Researcher: These are the two sequences.

The target, a META domain-containing protein from Paracoccaceae: MTRILPLVVALALTTAPALANGDPQIAGTEWILLAIDGTSVTSPATLTLGDDGQVSGQAPCNRYFGTNTATLPALALEAIGATRMACPELDAEADYLTALQGVTAAEVQEGHLILTGADGRKIEFYRADTEDAPLCLSCPKAE

The starting design, a 63-residue minibinder: GPPKKPPYYFDVFKPDENGKPRKVAEKEIDDSITEEEVEEYAEEMKELGAYETFKRMMEEFRR

The two are predicted to dock like this:
Amino acid sequence: MTRILPLVVALALTTAPALANGDPQIAGTEWILLAIDGTSVTSPATLTLGDDGQVSGQAPCNRYFGTNTATLPALALEAIGATRMACPELDAEADYLTALQGVTAAEVQEGHLILTGADGRKIEFYRADTEDAPLCLSCPKAE
Amino acid sequence: GPPKKPPYYFDVFKPDENGKPRKVAEKEIDDSITEEEVEEYAEEMKELGAYETFKRMMEEFRR
Repeated sequence: MTRILPLVVALALTTAPALANGDPQIAGTEWILLAIDGTSVTSPATLTLGDDGQVSGQAPCNRYFGTNTATLPALALEAIGATRMACPELDAEADYLTALQGVTAAEVQEGHLILTGADGRKIEFYRADTEDAPLCLSCPKAE
Repeated sequence: GPPKKPPYYFDVFKPDENGKPRKVAEKEIDDSITEEEVEEYAEEMKELGAYETFKRMMEEFRR
């Protein structure tokens, strides 16, 4: 009991945070980019948000790394380091990294990660273990 | 002898007042880098809030 009491609190956090922070599966899951600001993307990217504040993934051309200086579900991506590889998708990469550095909050809606920021900024992801690319929740309906 | 390892390039971005990435540093690292240079770059990255990112990139470069 005494030796484990602080670890039991940590273990409750490792199995599933029961409540309080509102982010039950945001951390540690690999997310696949689906849409930026309501528009489905055509260039792939991934994102992992760590409990320890590490942020990483594969942008359309380059691997990237960052640090969240806030606490999930709040986001503040102070610096992003990225490799410099030439590739045809550099414009899409710039759009993604621009959107990513502007977000301030994370939420999971129907199994999708939704990142939001100022001026209506929204980035939608789905889980990497999803069998098929899902429909975009944040996209307008076709018509 | 075997060819030297090619340079490793990386850029560091921080958000501007509108949340848009602005490049604030760029580094070219090759196998001629000295420990003194690594320490200088690490101090610069620490002030930019990118120290942990820099450490991970150096670990990958040195593999």

Where do they meet?

Modeller: The binder's first strand pairs with a target strand: binder Y9, D11 and F13 form backbone hydrogen bonds with target R84, A82 and I80, respectively. The binder's second helix lies over target Q54, R63 and F65, and its second strand reaches L97, T98 and Q101 on a target helix. All structures and outcomes here come from computation, with nothing measured experimentally.

Researcher: The first trial is R56K, in the binder's second helix. What happens?

Modeller: Predicted binding is essentially unchanged. Arginine hydrogen-bonds to target Q54 and rests against it, whereas lysine lies against target F65. One contact seems to substitute for another, and the starting design remains the running best.

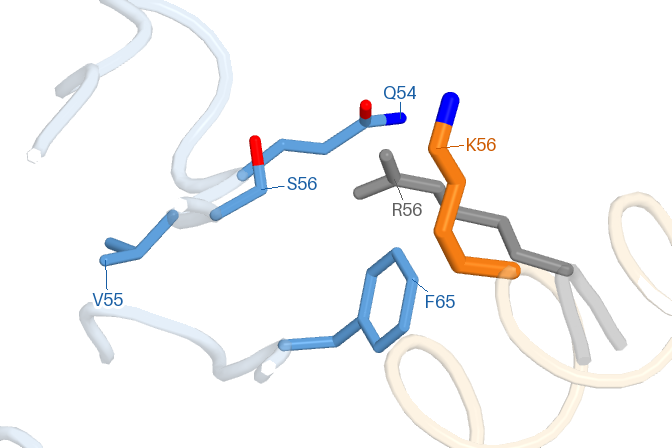
R56K near target Q54, V55, S56 and F65, with the old side chain gray, the new one orange and target residues blue. In every panel, a dashed line is a polar contact in that particular model; a bond that most other predictions lack is treated as absent in the text.

Researcher: And E60M, a turn further along?

Modeller: This also leaves predicted binding about the same. Methionine gives up the salt bridge to target R63, keeps the packing with R63 and F65, and reaches target T83. Extra nonpolar contact may offset the lost charge pair. E60 stays.

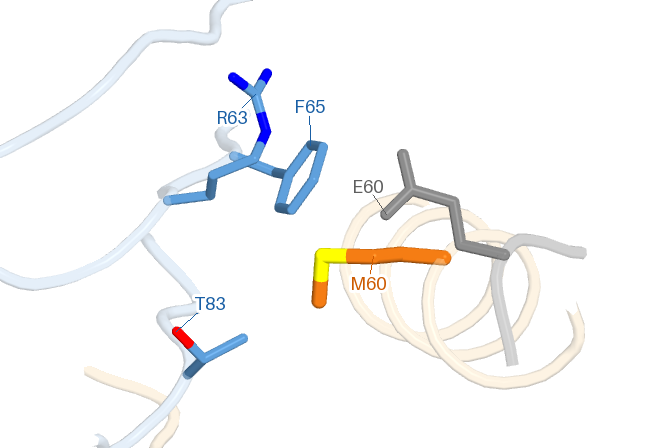
E60M beside target R63, F65 and T83.

Researcher: What does F10W do in the first strand?

Modeller: It makes no real difference to predicted binding. Phenylalanine only grazes target A82, while the larger tryptophan settles against G81 and A82, and binder T53 gains a hydrogen bond to the backbone of target A79. These additions bring no clear benefit, so the swap is left behind.

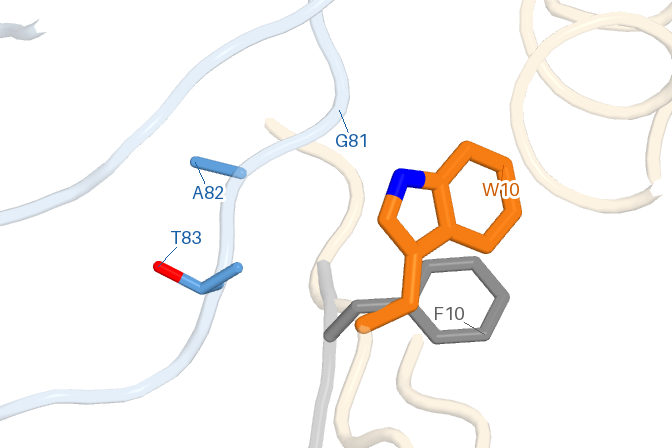
F10W with target G81, A82 and T83.

Researcher: How about G49M, in a binder loop?

Modeller: Predicted binding holds steady. Glycine brushes target A79, and methionine makes similarly faint contact with F65, T67 and G81. Binder F10 now packs against target A82, and the backbone of binder A50 hydrogen-bonds to target T67. This pose tolerates the side chain without rewarding it.

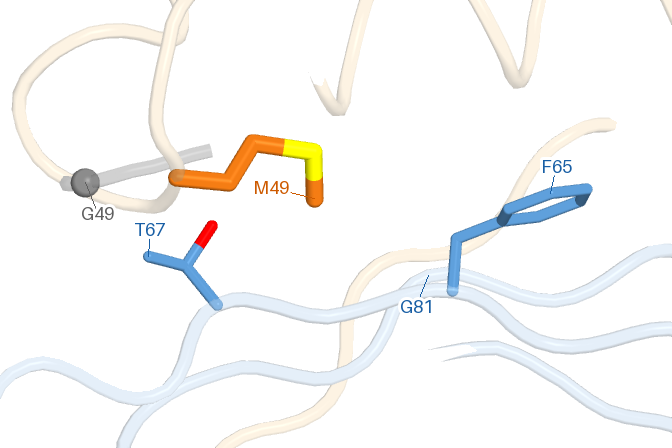
G49M with target F65, T67 and G81.

Researcher: What comes of F10I?

Modeller: Predicted binding is greatly improved, making this the running best. Isoleucine packs against target A79 instead of grazing A82, and the strand pairing slides by two residues. Binder P7 now pairs with target R84, Y9 with A82, D11 with I80 and F13 with E78. D11 loses its salt bridge to target R84, but binder P6 gains contact with target M85, and binder Y8 with target F65.

Isoleucine branches close to the backbone and suits strands. Since tryptophan gives no such gain, I infer that a compact shape helps this new register, or strand alignment, fit.

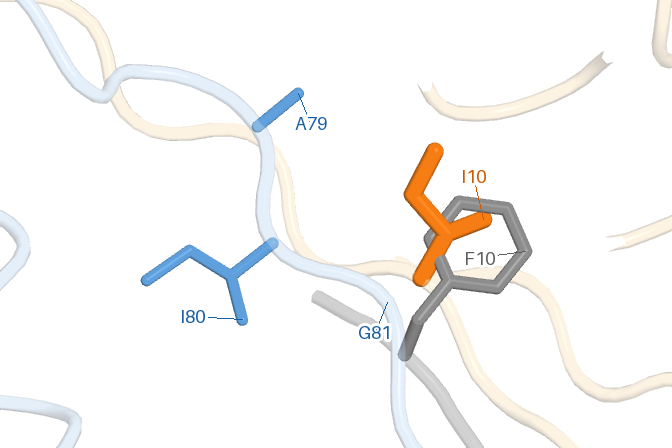
F10I near target A79, I80 and G81, with the previous binder overlaid on the variant's pose.

Researcher: With I10 in place, how does Y8T fare?

Modeller: Predicted binding is sharply reduced. Tyrosine lies against target F65 and T83, whereas threonine makes no lasting contact. The strand slips back to its starting register, losing the contacts of binder P6 and P7. Threonine also suits strands, so the likely problem is losing the ring's reach and surface.

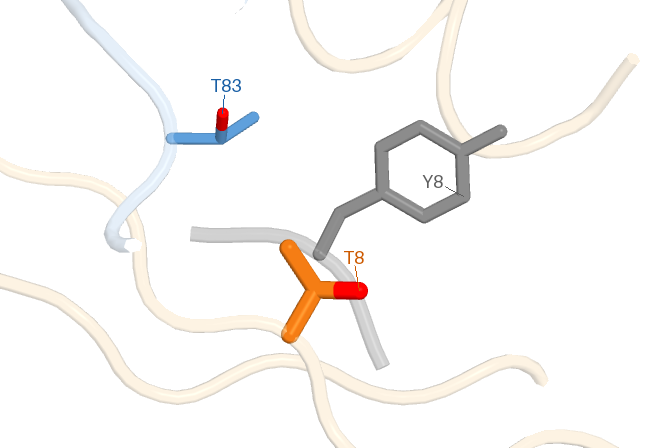
Y8T near target T83, with the previous binder overlaid on the variant's pose.

Researcher: What about G49A?

Modeller: It brings a large reduction in predicted binding. Glycine has no steady target contact here, and the alanine variant has no reliable pose, so contacts cannot explain the result. The loop may need glycine's backbone freedom in this design, though the starting design tolerates methionine there.

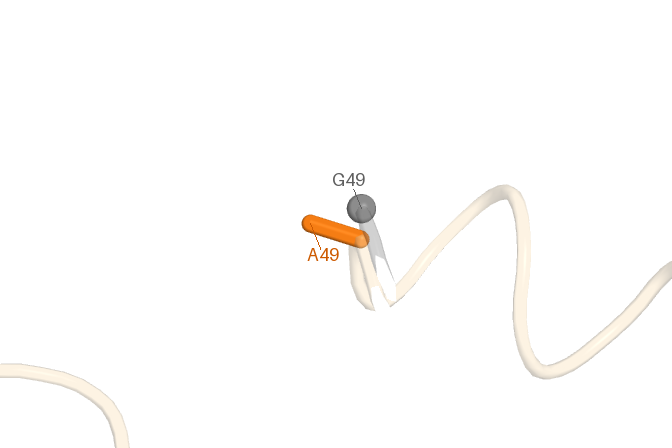
G49A overlaid on the earlier design's pose, with no target residue near enough to draw.

Researcher: What is the effect of K20N, in the second strand?

Modeller: Predicted binding is improved, and N20 joins I10 in the running best. Lysine's salt bridge to target D119 becomes a hydrogen bond from asparagine. Exposed salt bridges often contribute little, and a shorter side chain may lose less freedom on binding, though that is only an inference.

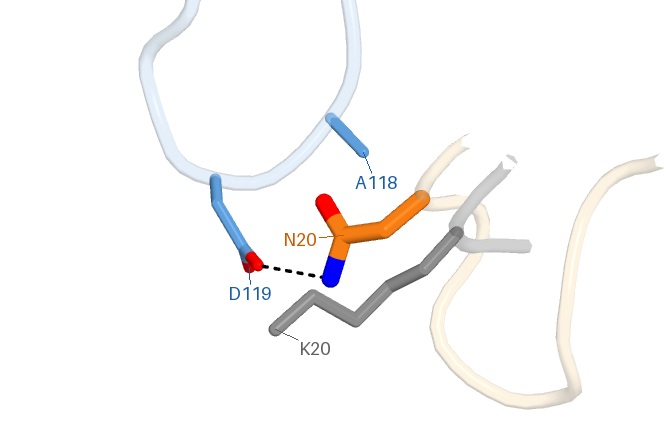
K20N beside target A118 and D119.

Researcher: And Y9F, in the first strand?

Modeller: Predicted binding is much reduced. Phenylalanine keeps the backbone bond to target A82 and the packing against R84, but loses tyrosine's packing with A82 and T83. Only a hydroxyl is removed. It may help seat the ring, although no specific hydrogen bond accounts for so large an effect.

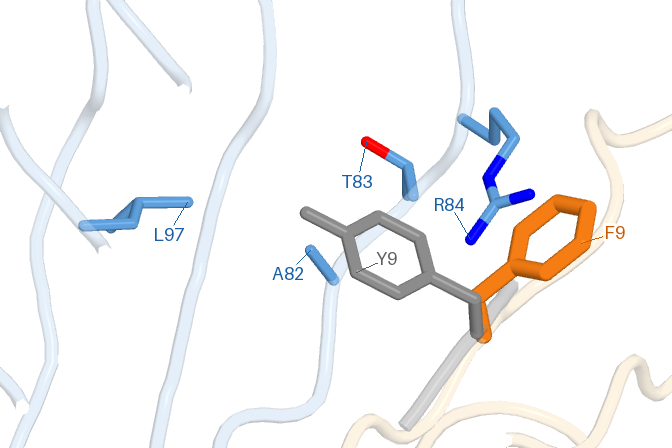
Y9F with target A82, T83, R84 and L97.

Researcher: How does R56E compare with the running best?

Modeller: Its predicted binding is reduced. In this register arginine packs against target Q54 and F65 and hydrogen-bonds to the backbone of V55 and G66. Glutamate retains only the F65 contact. Its negative charge is plausibly a poor match for backbone oxygens that can accept bonds from arginine.

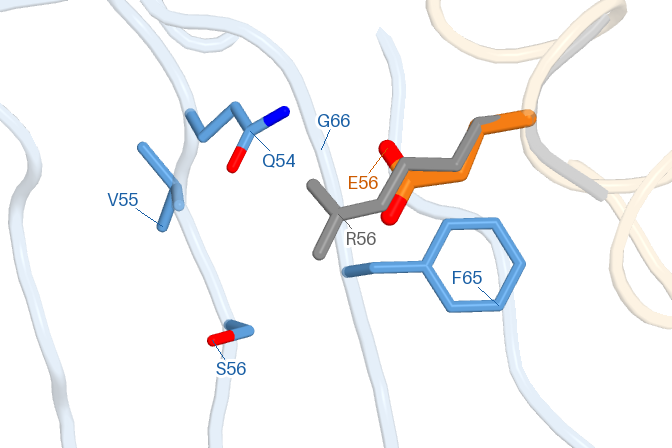
R56E among target Q54, V55, S56, F65 and G66.

Researcher: What happens with Y9K?

Modeller: A large reduction in predicted binding follows, and the variant has no dependable pose. Tyrosine spreads over target A82, T83 and R84. A flexible lysine probably cannot replace that flat surface, and it could put positive charge near R84.

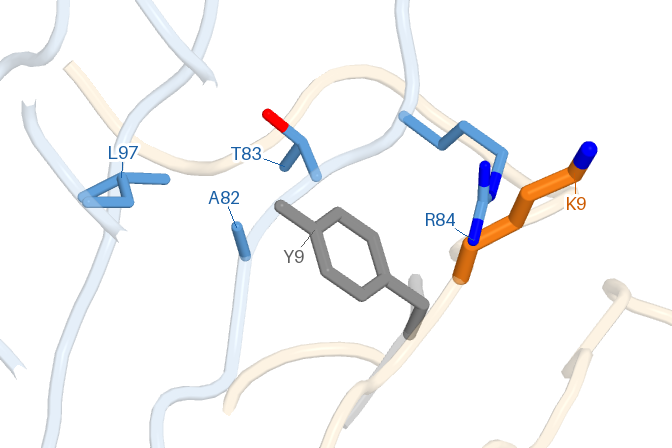
Y9K overlaid on the earlier design's pose, with target A82, T83, R84 and L97.

Researcher: And T53A, in the second helix?

Modeller: Predicted binding is strongly reduced. Threonine packs against target F65, A79 and I80 and hydrogen-bonds to T67, including its backbone. Alanine keeps only the F65 contact and adds a backbone bond to target Q54, while the strand reverts to its starting register. Threonine's combination of hydroxyl and methyl seems to anchor the helix on this partly polar patch.

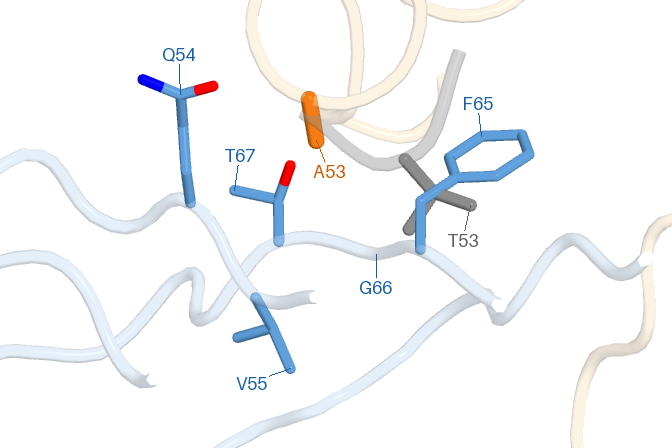
T53A near target Q54, F65, G66 and T67, with the previous binder overlaid on the variant's pose.

Researcher: Where does R56L come out?

Modeller: Predicted binding is effectively unchanged, so R56 stays. Leucine keeps only the contact with target F65, while binder T53 gains packing with target G66 and a bond to the backbone of A79. Arginine's hydrogen bonds therefore look replaceable, and glutamate's penalty may owe more to its charge than to losing them.

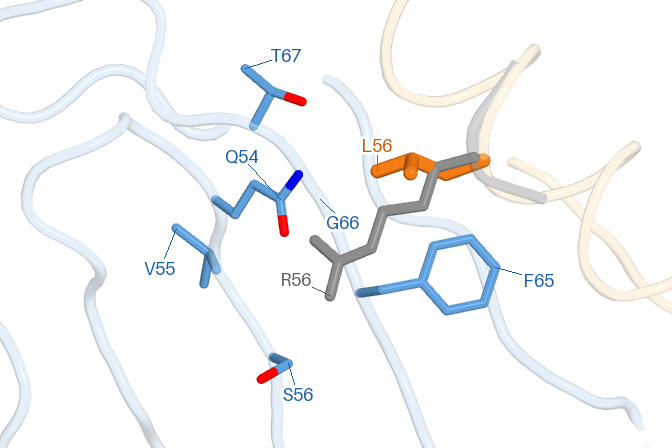
R56L with target Q54, V55, S56, F65, G66 and T67.

Researcher: What does V12L do in the first strand?

Modeller: It reduces predicted binding substantially. Valine only skims target E78 and A79, and leucine skims I80 and G81 as the starting register returns. Binder P6 and P7 lose their contacts, and Y8 leaves target F65. Valine's compact, strand-friendly shape may support the alignment despite touching so little.

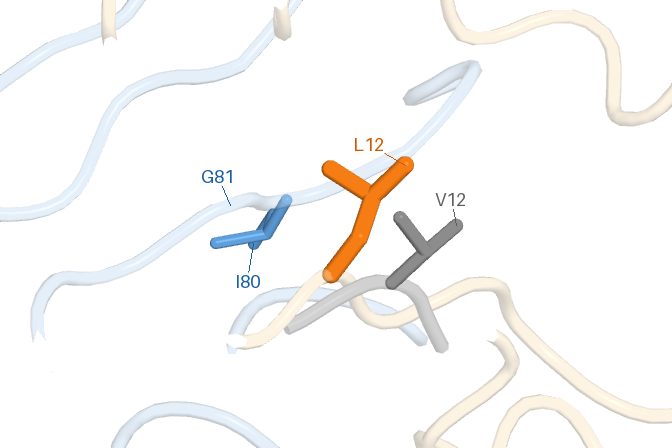
V12L near target I80 and G81, with the previous binder overlaid on the variant's pose.

Researcher: How about Y9L?

Modeller: Predicted binding is heavily reduced. Like phenylalanine, leucine keeps the backbone bond to target A82 but packs only against R84. Binder M57 gains contact with target G81, but binder K14, N20 and T53 lose their links to target E78, D119 and I80, respectively. Hydrophobicity alone apparently cannot stand in for tyrosine.

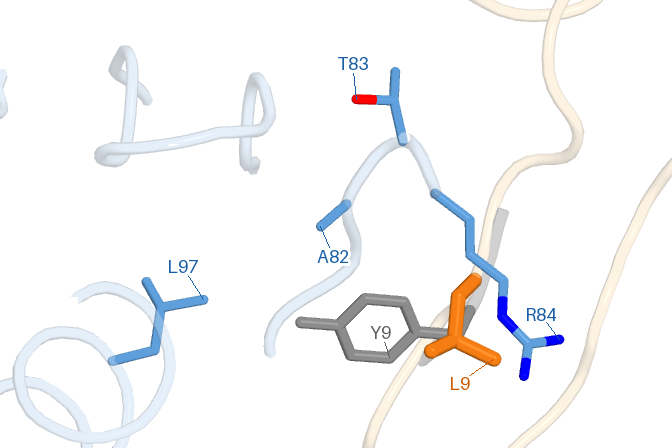
Y9L beside target A82, T83, R84 and L97.

Researcher: What about F13P, further along that strand?

Modeller: Predicted binding is severely reduced, with no trustworthy pose. Phenylalanine pairs its backbone with target E78 and rests against Q101. Proline lacks both the aromatic ring and the backbone NH, and it distorts strands, so it probably disrupts the pairing.

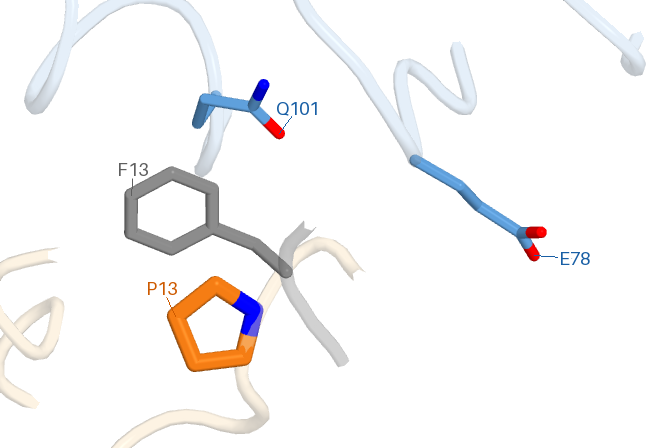
F13P overlaid on the earlier design's pose, with target E78 and Q101.

Researcher: And its neighbour, K14N?

Modeller: This swap reduces predicted binding. Lysine's salt bridge to target E78 gives way to a hydrogen bond with the backbone of A79, and the pose shifts toward the starting register. The charge pair may help hold the strand in place. The same exchange helps at binder position 20, so its value depends on the surroundings.

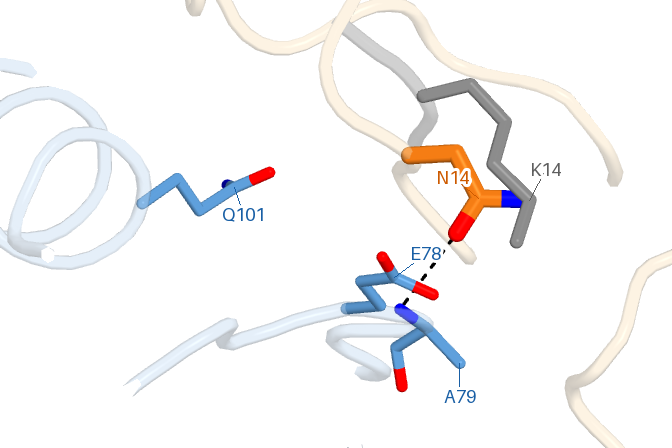
K14N near target E78, A79 and Q101, with the previous binder overlaid on the variant's pose.

Researcher: What does D11K do?

Modeller: Predicted binding is improved, and the swap enters the running best. Position 11 keeps its backbone pairing with target I80 and gains a hydrogen bond, involving backbone, to target Q101. Lysine does sit near the like charge of target R84, but aspartate has no salt bridge to lose in this register. The added bond may outweigh any repulsion.

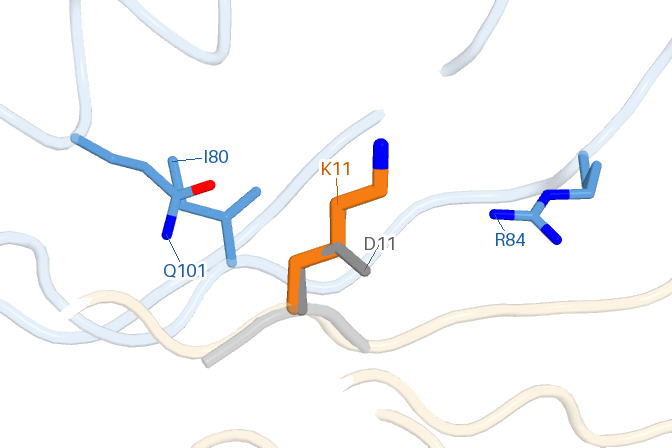
D11K with target I80, R84 and Q101.

Researcher: Which design is best overall?

Modeller: The one carrying F10I+D11K+K20N, with a confidently modelled interface and greatly improved predicted binding over the start.

Its sequence is: GPPKKPPYYIKVFKPDENGNPRKVAEKEIDDSITEEEVEEYAEEMKELGAYETFKRMMEEFRR

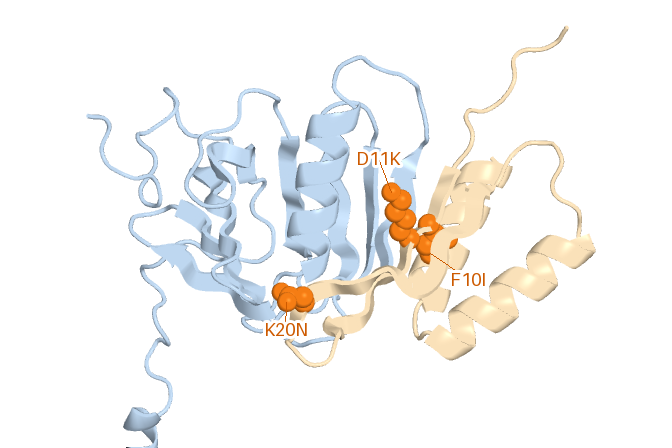
The final complex, with the target pale blue, the binder pale orange and side chains that differ from the start as orange spheres.

Researcher: So what does this target want from a binder?

Modeller: The predictions favor a strand whose positions 7, 9, 11 and 13 pair with target R84, A82, I80 and E78. On the binder, that register goes with compact, branched I10 and V12, a ring at Y8 against target F65 and T83, and tyrosine specifically at position 9. They also favor K11 near target Q101, K14 opposite target E78 and neutral, polar N20 at target D119. Binder E26 and E28 form salt bridges with target R84, though neither is tested.

In the second helix, the predictions favor small, polar T53 against target F65 and T67. Position 56 accepts arginine or leucine, and position 60 tolerates methionine, at least in the starting pose. The things to avoid are glutamate at 56, proline at 13, alanine at 49 or 53, and swaps that let the strand slip back, even when they restore a salt bridge.